Nanobody variants against a DUF1491 family protein

The binder covers a surface of the Cohaesibacter DUF1491 family protein where a helix with exposed hydrophobic side chains lies beside strands and loops that mix nonpolar and charged residues. Every structure and outcome here is computed, and none comes from a binding measurement.

Target sequence: MRLTSDLWVSAYLRRRNSAGKPSVLVRRGAKEAGAIFVRVDRLDGTHDLYEPASQLSYSEDNSRQGDRLFRRCLEAVSTFDIMDRLEKEAKFDSDFWVVETECADAGHDLMLADD

Starting nanobody (VHH): QVQLQESGGGLVQAGGSLRLSCTTSGFTISDYELSWFRQAPGEEREFVGRIWSNSDDTRYADSVKGRFTISRDNAKNTFYLQMNSLKTEDTAVYYCAAANFYLMKAYWGQGTQVTVSS

A model of the two together, with the target as the first chain:
Amino acid sequence: MRLTSDLWVSAYLRRRNSAGKPSVLVRRGAKEAGAIFVRVDRLDGTHDLYEPASQLSYSEDNSRQGDRLFRRCLEAVSTFDIMDRLEKEAKFDSDFWVVETECADAGHDLMLADD
Amino acid sequence: QVQLQESGGGLVQAGGSLRLSCTTSGFTISDYELSWFRQAPGEEREFVGRIWSNSDDTRYADSVKGRFTISRDNAKNTFYLQMNSLKTEDTAVYYCAAANFYLMKAYWGQGTQVTVSS
């Protein structure tokens, strides 16, 4: 059973902060199904942005397990680039979530789409 | 009201120097990522350089590395672009900008013309 967006975000933030990886909620979205975007602070003055993977990236196994898959849509960019991308998203769906976490060498704990 | 205003643009010979200033009001610049952009006629706006809010780290476009330097003075709510060894291809309208991701705020200046003659 897939977690609602609010529960997924709460669980992700708790897991990251408990592991000593400072993480914050930047923007609240729709409780049940709001798209979740994750900004990763690379700790070198740049950031990555992860967006929800397309429906075509899911297998039956991923869907049954309730996994949320992500893909990196921006790599090593500025805050301006990320805000431009999110502003574009807001023109079509303004009910998305934004979360930020640190990732130097320890990983971001996001499940990524294959390929 | 938030305002950013560039100054210091003008006409300069190739090889010369200019210093642009961005005077701000209505926000605390130490909380913002501060950037310079430029736009030549008929071209898209391009990134020039950036200084981060939480460190002294800077990043520059390859075309200006080693020639341009960004600095800030938080007490004066002002940040700067020092431009040395100017080239004719540096001719553009220069814009200052500030962004804070946690507030989801971004602000732009009005632009100042820099013209480099050969």

Residues are numbered sequentially along each chain, with no antibody scheme. Each variant is made from and compared with the current lead, the best design so far, initially the starting nanobody.

The first variant combines F101L and Y102M in CDR3 and is expected to hurt. In the lead, F101 nestles between the target's helix (T79, I82, M83, L86) and its V26, R39 and V98, while Y102 touches target V24 and hydrogen bonds to E100. The variant cannot be placed reliably on the target. Leucine may fill the ring's space poorly, but the two mutations cannot be separated.

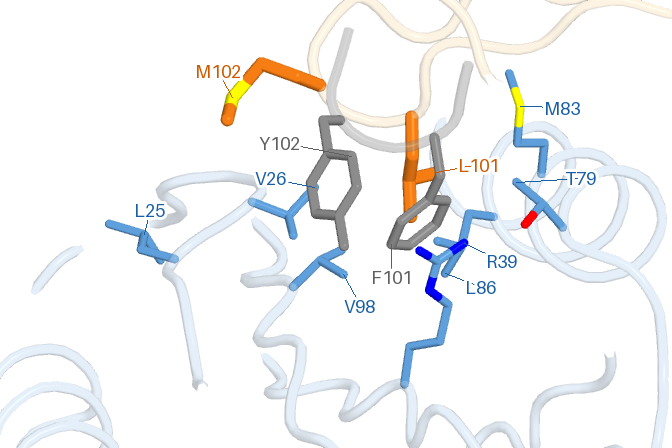
F101L and Y102M near target V26, R39, M83 and L86, with old side chains gray, new ones orange and target residues blue. These views use one predicted model apiece and draw its polar contacts as dashes; the description keeps to bonds found in a majority of the models.

Pairing Y102S with M104L in CDR3 is expected to help. The binder shifts, and S102 trades the tyrosine's contacts for a hydrogen bond to the backbone of target V26, while its own backbone bonds to target R27. Where M104 only grazed the target, L104 rests against its R27, M83 and F96. Binder E33 gains a salt bridge with target R39, though it also nears the like-charged E100. The small serine plausibly lets the loop approach the strand, but either mutation could contribute. Both are carried forward.

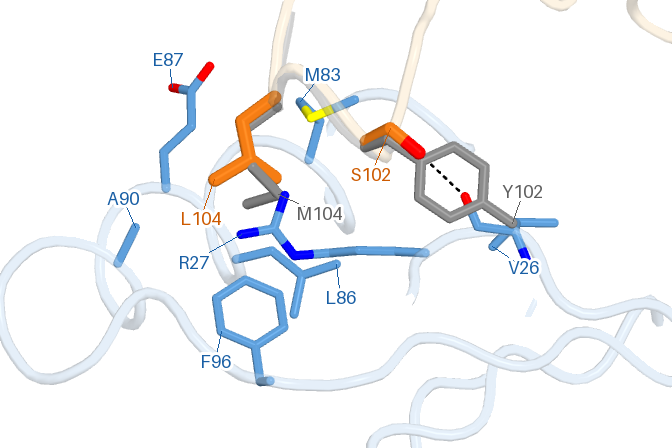
Y102S and M104L near target V26, R27, M83 and F96, with the old binder laid onto the new pose.

F101Q is expected to hurt badly. The phenylalanine lies against target I82, M83 and L86, and with glutamine no dependable pose emerges. A polar amide is probably a poor match for this largely hydrophobic pocket.

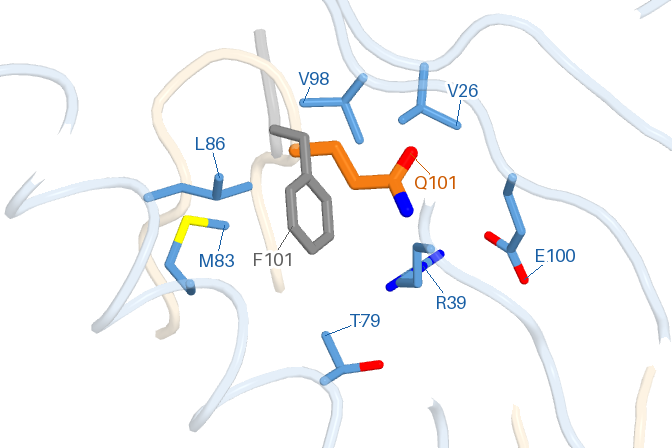
F101Q near target V26, R39, M83 and L86, with the variant laid onto the earlier pose.

In CDR2, W52N is expected to help. The tryptophan leans on target E100, whereas asparagine makes no lasting contact, and binder E33 no longer sits close to E100. Relief of crowding or repulsion around that carboxylate may explain the gain. N52 joins the current lead.

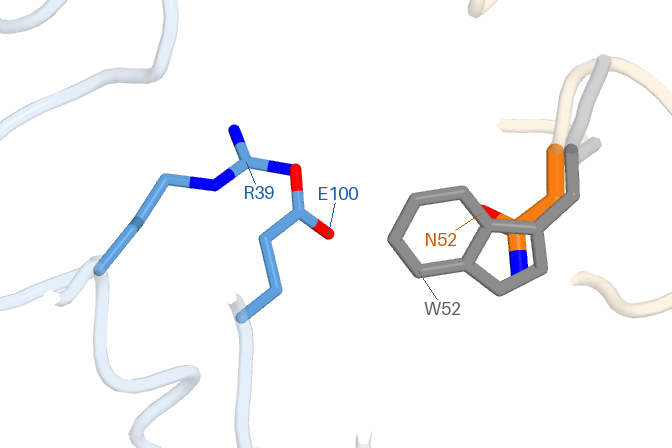
W52N beside target R39 and E100.

The neighboring mutation S53W is expected to help greatly. Serine has no stable partner, but the indole reaches target V24, probably covering exposed nonpolar surface. Binder E33 also settles against target T79, and binder F37 against target S78. E33 is again near target E100, so that proximity seems tolerable. The current lead now carries W52N, S53W, Y102S and M104L.

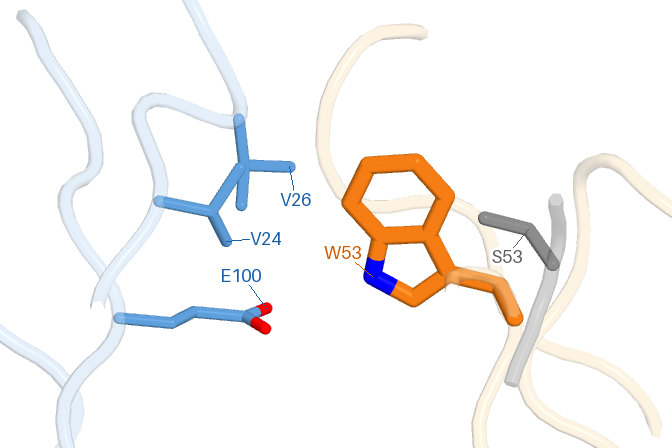
S53W beside target V24, V26 and E100.

K105W, in CDR3, is expected to hurt considerably. Lysine and tryptophan both merely brush target M83. Binder W53 and F101 pick up target V26, but S102 loses its bond to the V26 backbone, and packing against target S78 and T79 loosens. The added bulk may disturb the loop without finding a site of its own.

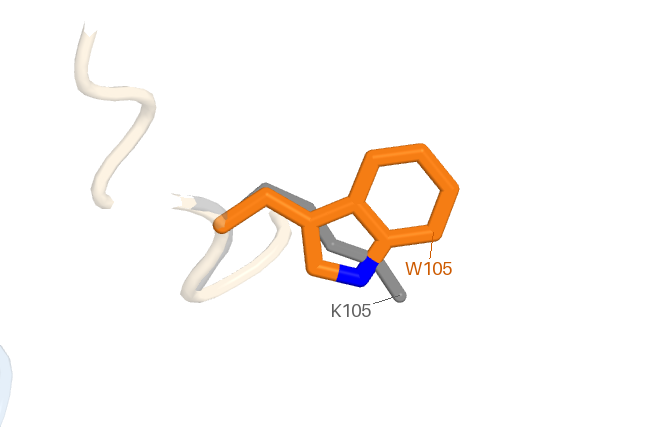
K105W, with no target residue near enough to draw.

With S102W, the change is expected to hurt severely. Serine touches target V26 and hydrogen bonds with V26 and R27, while tryptophan holds no steady contact at all. The indole is probably too large to sit against this strand.

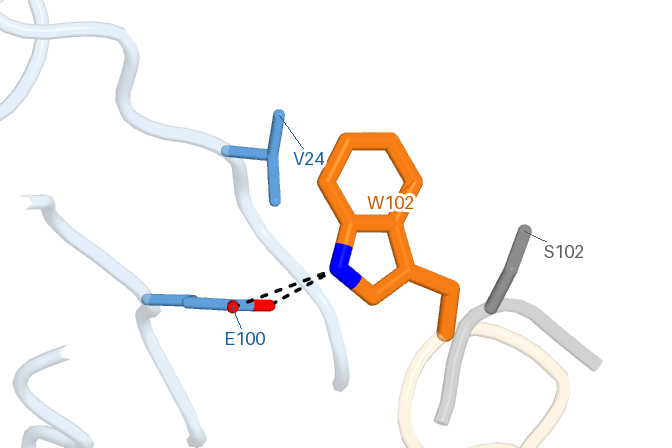
S102W near target V24 and E100, with the old binder laid onto the new pose.

S102Y restores the starting residue and is expected to hurt a great deal. The pose shifts as tyrosine returns to target V24 and E100, giving up the bonds to V26 and R27. Binder E33 also loses its salt bridge with target R39. Because L104 stays, this variant shows that serine matters in its own right in the current lead.

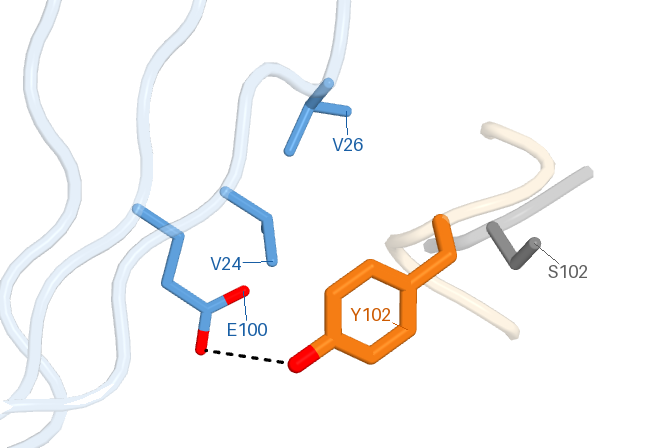
S102Y near target V24, V26 and E100, with the old binder laid onto the new pose.

Together, R59H in CDR2 and F101E in CDR3 are expected to hurt sharply. In the lead, R59 forms a salt bridge with target D41 and touches L43, and F101 fills its pocket. The variant has no trustworthy pose. A mostly neutral histidine would weaken the charge pair, and burying glutamate would be costly, so either could be responsible.

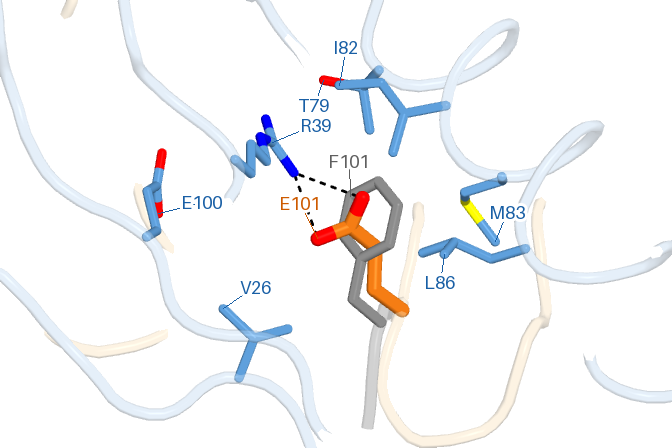
F101E among target R39, T79, I82, M83 and L86.

S102F is expected to hurt markedly. Its backbone still bonds to target R27, but the hydrogen bond and close contact with V26 disappear. Phenylalanine has no hydroxyl, which suggests that the serine side chain supplies something the backbone alone cannot.

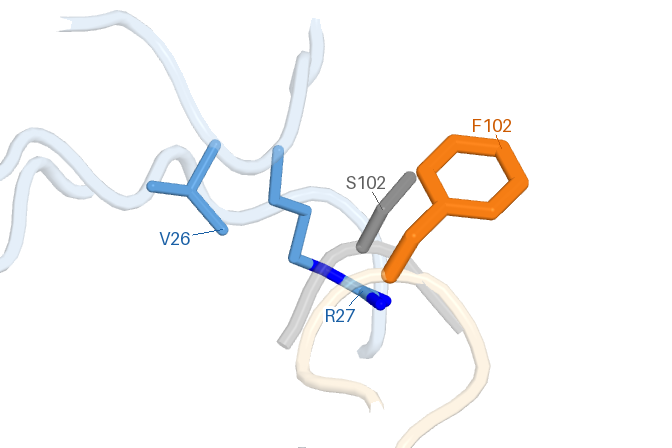
S102F beside target V26 and R27.

On its own, R59W is expected to hurt substantially. Tryptophan leaves target D41 and L43 to lie against D44 and G45, hydrogen bonding to the D44 backbone. The salt bridge from binder E33 to target R39 also goes. The new loop contacts apparently do not repay the lost charge pairs.

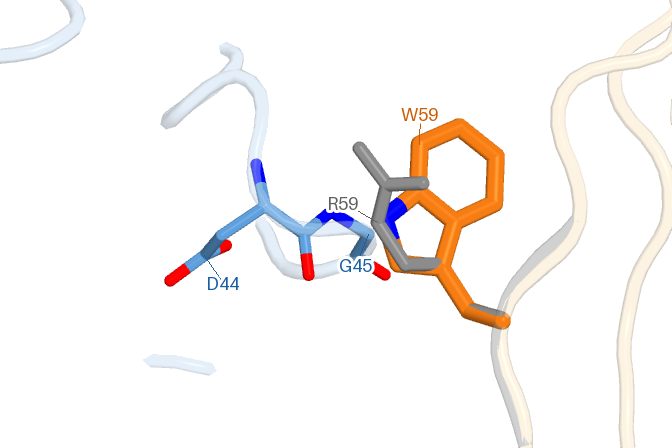
R59W near target D44 and G45, with the old binder laid onto the new pose.

The variant with F101Y and L104I is expected to hurt heavily. Y101 hydrogen bonds to target R39 and touches V26 but loses I82. I104 keeps the leucine's partners and adds target L86 and E87. Elsewhere, some packing against target S78, T79 and F80 is lost. The extra hydroxyl or the altered branching may unseat the binder from the start of the helix.

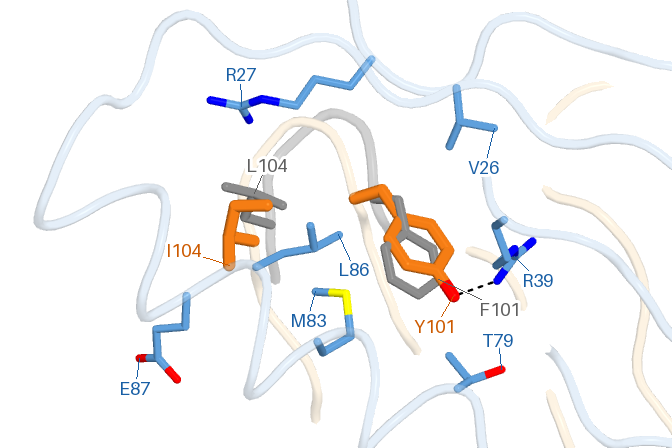
F101Y and L104I near target R27, R39, M83, L86 and E87.

F101G with L104N is expected to hurt greatly. The lead's phenylalanine and leucine both lie against target M83, and without them the binder finds no reliable placement. Glycine removes the ring and asparagine adds polarity, probably stripping CDR3 of its hydrophobic anchoring.

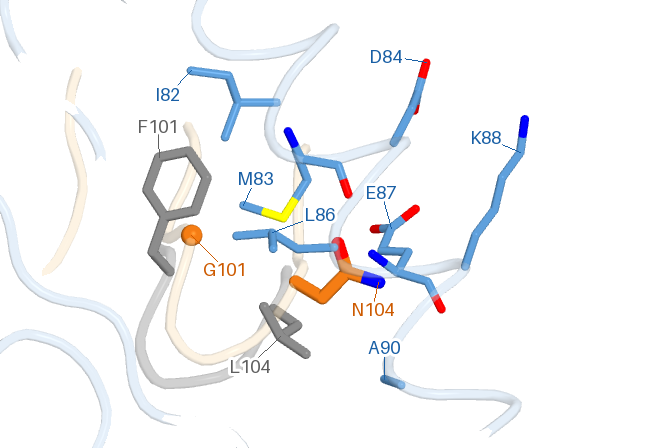
F101G and L104N near target I82, M83, L86 and E87, with the variant laid onto the earlier pose.

Repeated on the current lead, F101Q is again expected to hurt badly. With the ring gone from target I82, M83 and L86, the pose is once more uncertain. The CDR2 gains do not appear to compensate.

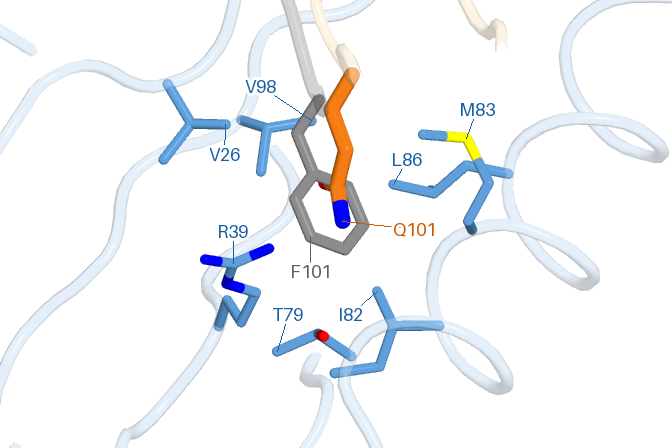
F101Q among target R39, T79, I82, M83 and L86.

S102V is expected to hurt, though less than the aromatic replacements. Valine only skims target V26 and R27, making neither of serine's hydrogen bonds, and binder L104 exchanges target R27 for E87. The backbone of binder F101 takes up a bond to R27, which, along with valine's smaller size, may limit the damage.

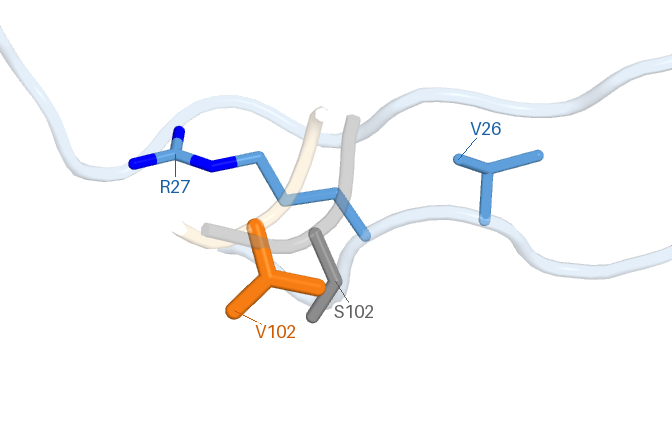
S102V beside target V26 and R27.

Combining N100R and L104F in CDR3 is expected to hurt considerably. N100 has only a glancing contact with target M83, and arginine finds no steady partner. F104 keeps target M83 and adds L86 but loses R27 and F96, while binder E33 loses its salt bridge with target R39. These losses may explain the result, although neither mutation is tested alone.

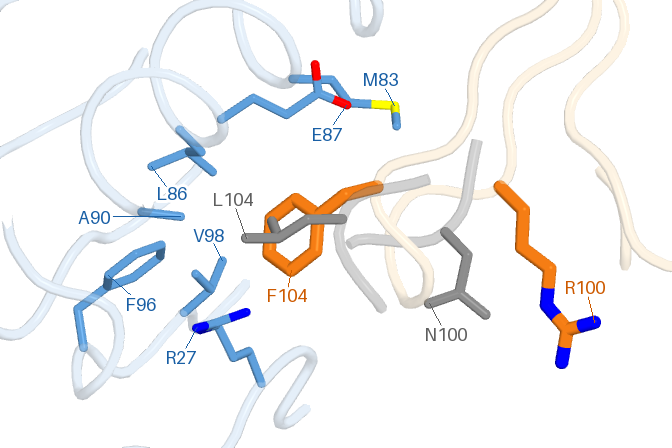
N100R and L104F near target R27, M83, L86 and F96.

W53R is expected to hurt severely. Arginine gives up the indole's contact with target V24 and gains no lasting replacement, and binder S102 loses its hold on target V26. As with serine at position 53, the result suggests that this spot prefers a broad nonpolar surface.

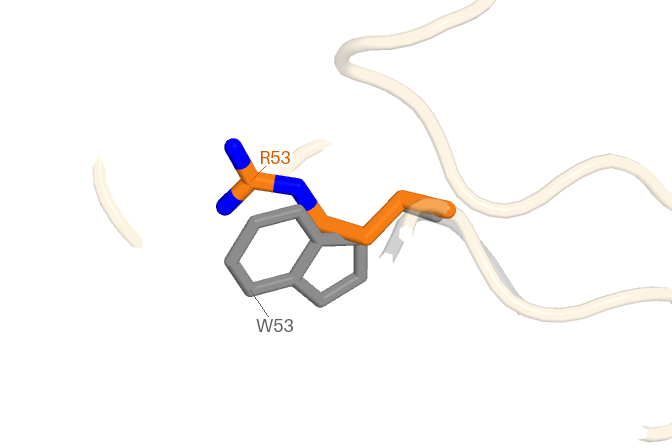
W53R, with the old binder laid onto the new pose and no target residue near enough to draw.

The best design overall carries W52N, S53W, Y102S and M104L. It is predicted to be far better than the start, with moderate confidence in its modelled interface.

Final sequence: QVQLQESGGGLVQAGGSLRLSCTTSGFTISDYELSWFRQAPGEEREFVGRINWNSDDTRYADSVKGRFTISRDNAKNTFYLQMNSLKTEDTAVYYCAAANFSLLKAYWGQGTQVTVSS

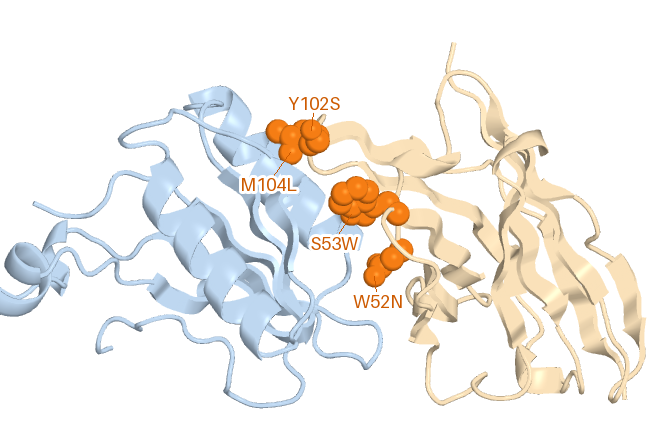
The whole final complex, with the target pale blue, the binder pale orange and side chains that differ from the start as orange spheres.

Against this target, the predictions favor phenylalanine at binder position 101, in the pocket by target I82, M83 and L86, and a small, hydrogen-bonding serine at 102, against target V26 and R27. They also favor tryptophan at 53 over target V24, arginine at 59 opposite target D41, and asparagine over tryptophan at 52. Leucine at 104 fits against target R27, M83 and F96, though its contribution is never isolated. Around these, binder F37, A97, A99, A106 and W108 enclose target F80, while binder E33 and R50 pair with target R39 and D41 respectively. None of these supporting positions is tested by mutation.

The predictions disfavor a polar replacement at 101, aromatic or branched side chains at 102, arginine at 53, and tryptophan at 59 or 105. Added bulk is favored where it covers a nonpolar patch and leaves the strand hydrogen bonds and salt bridges intact.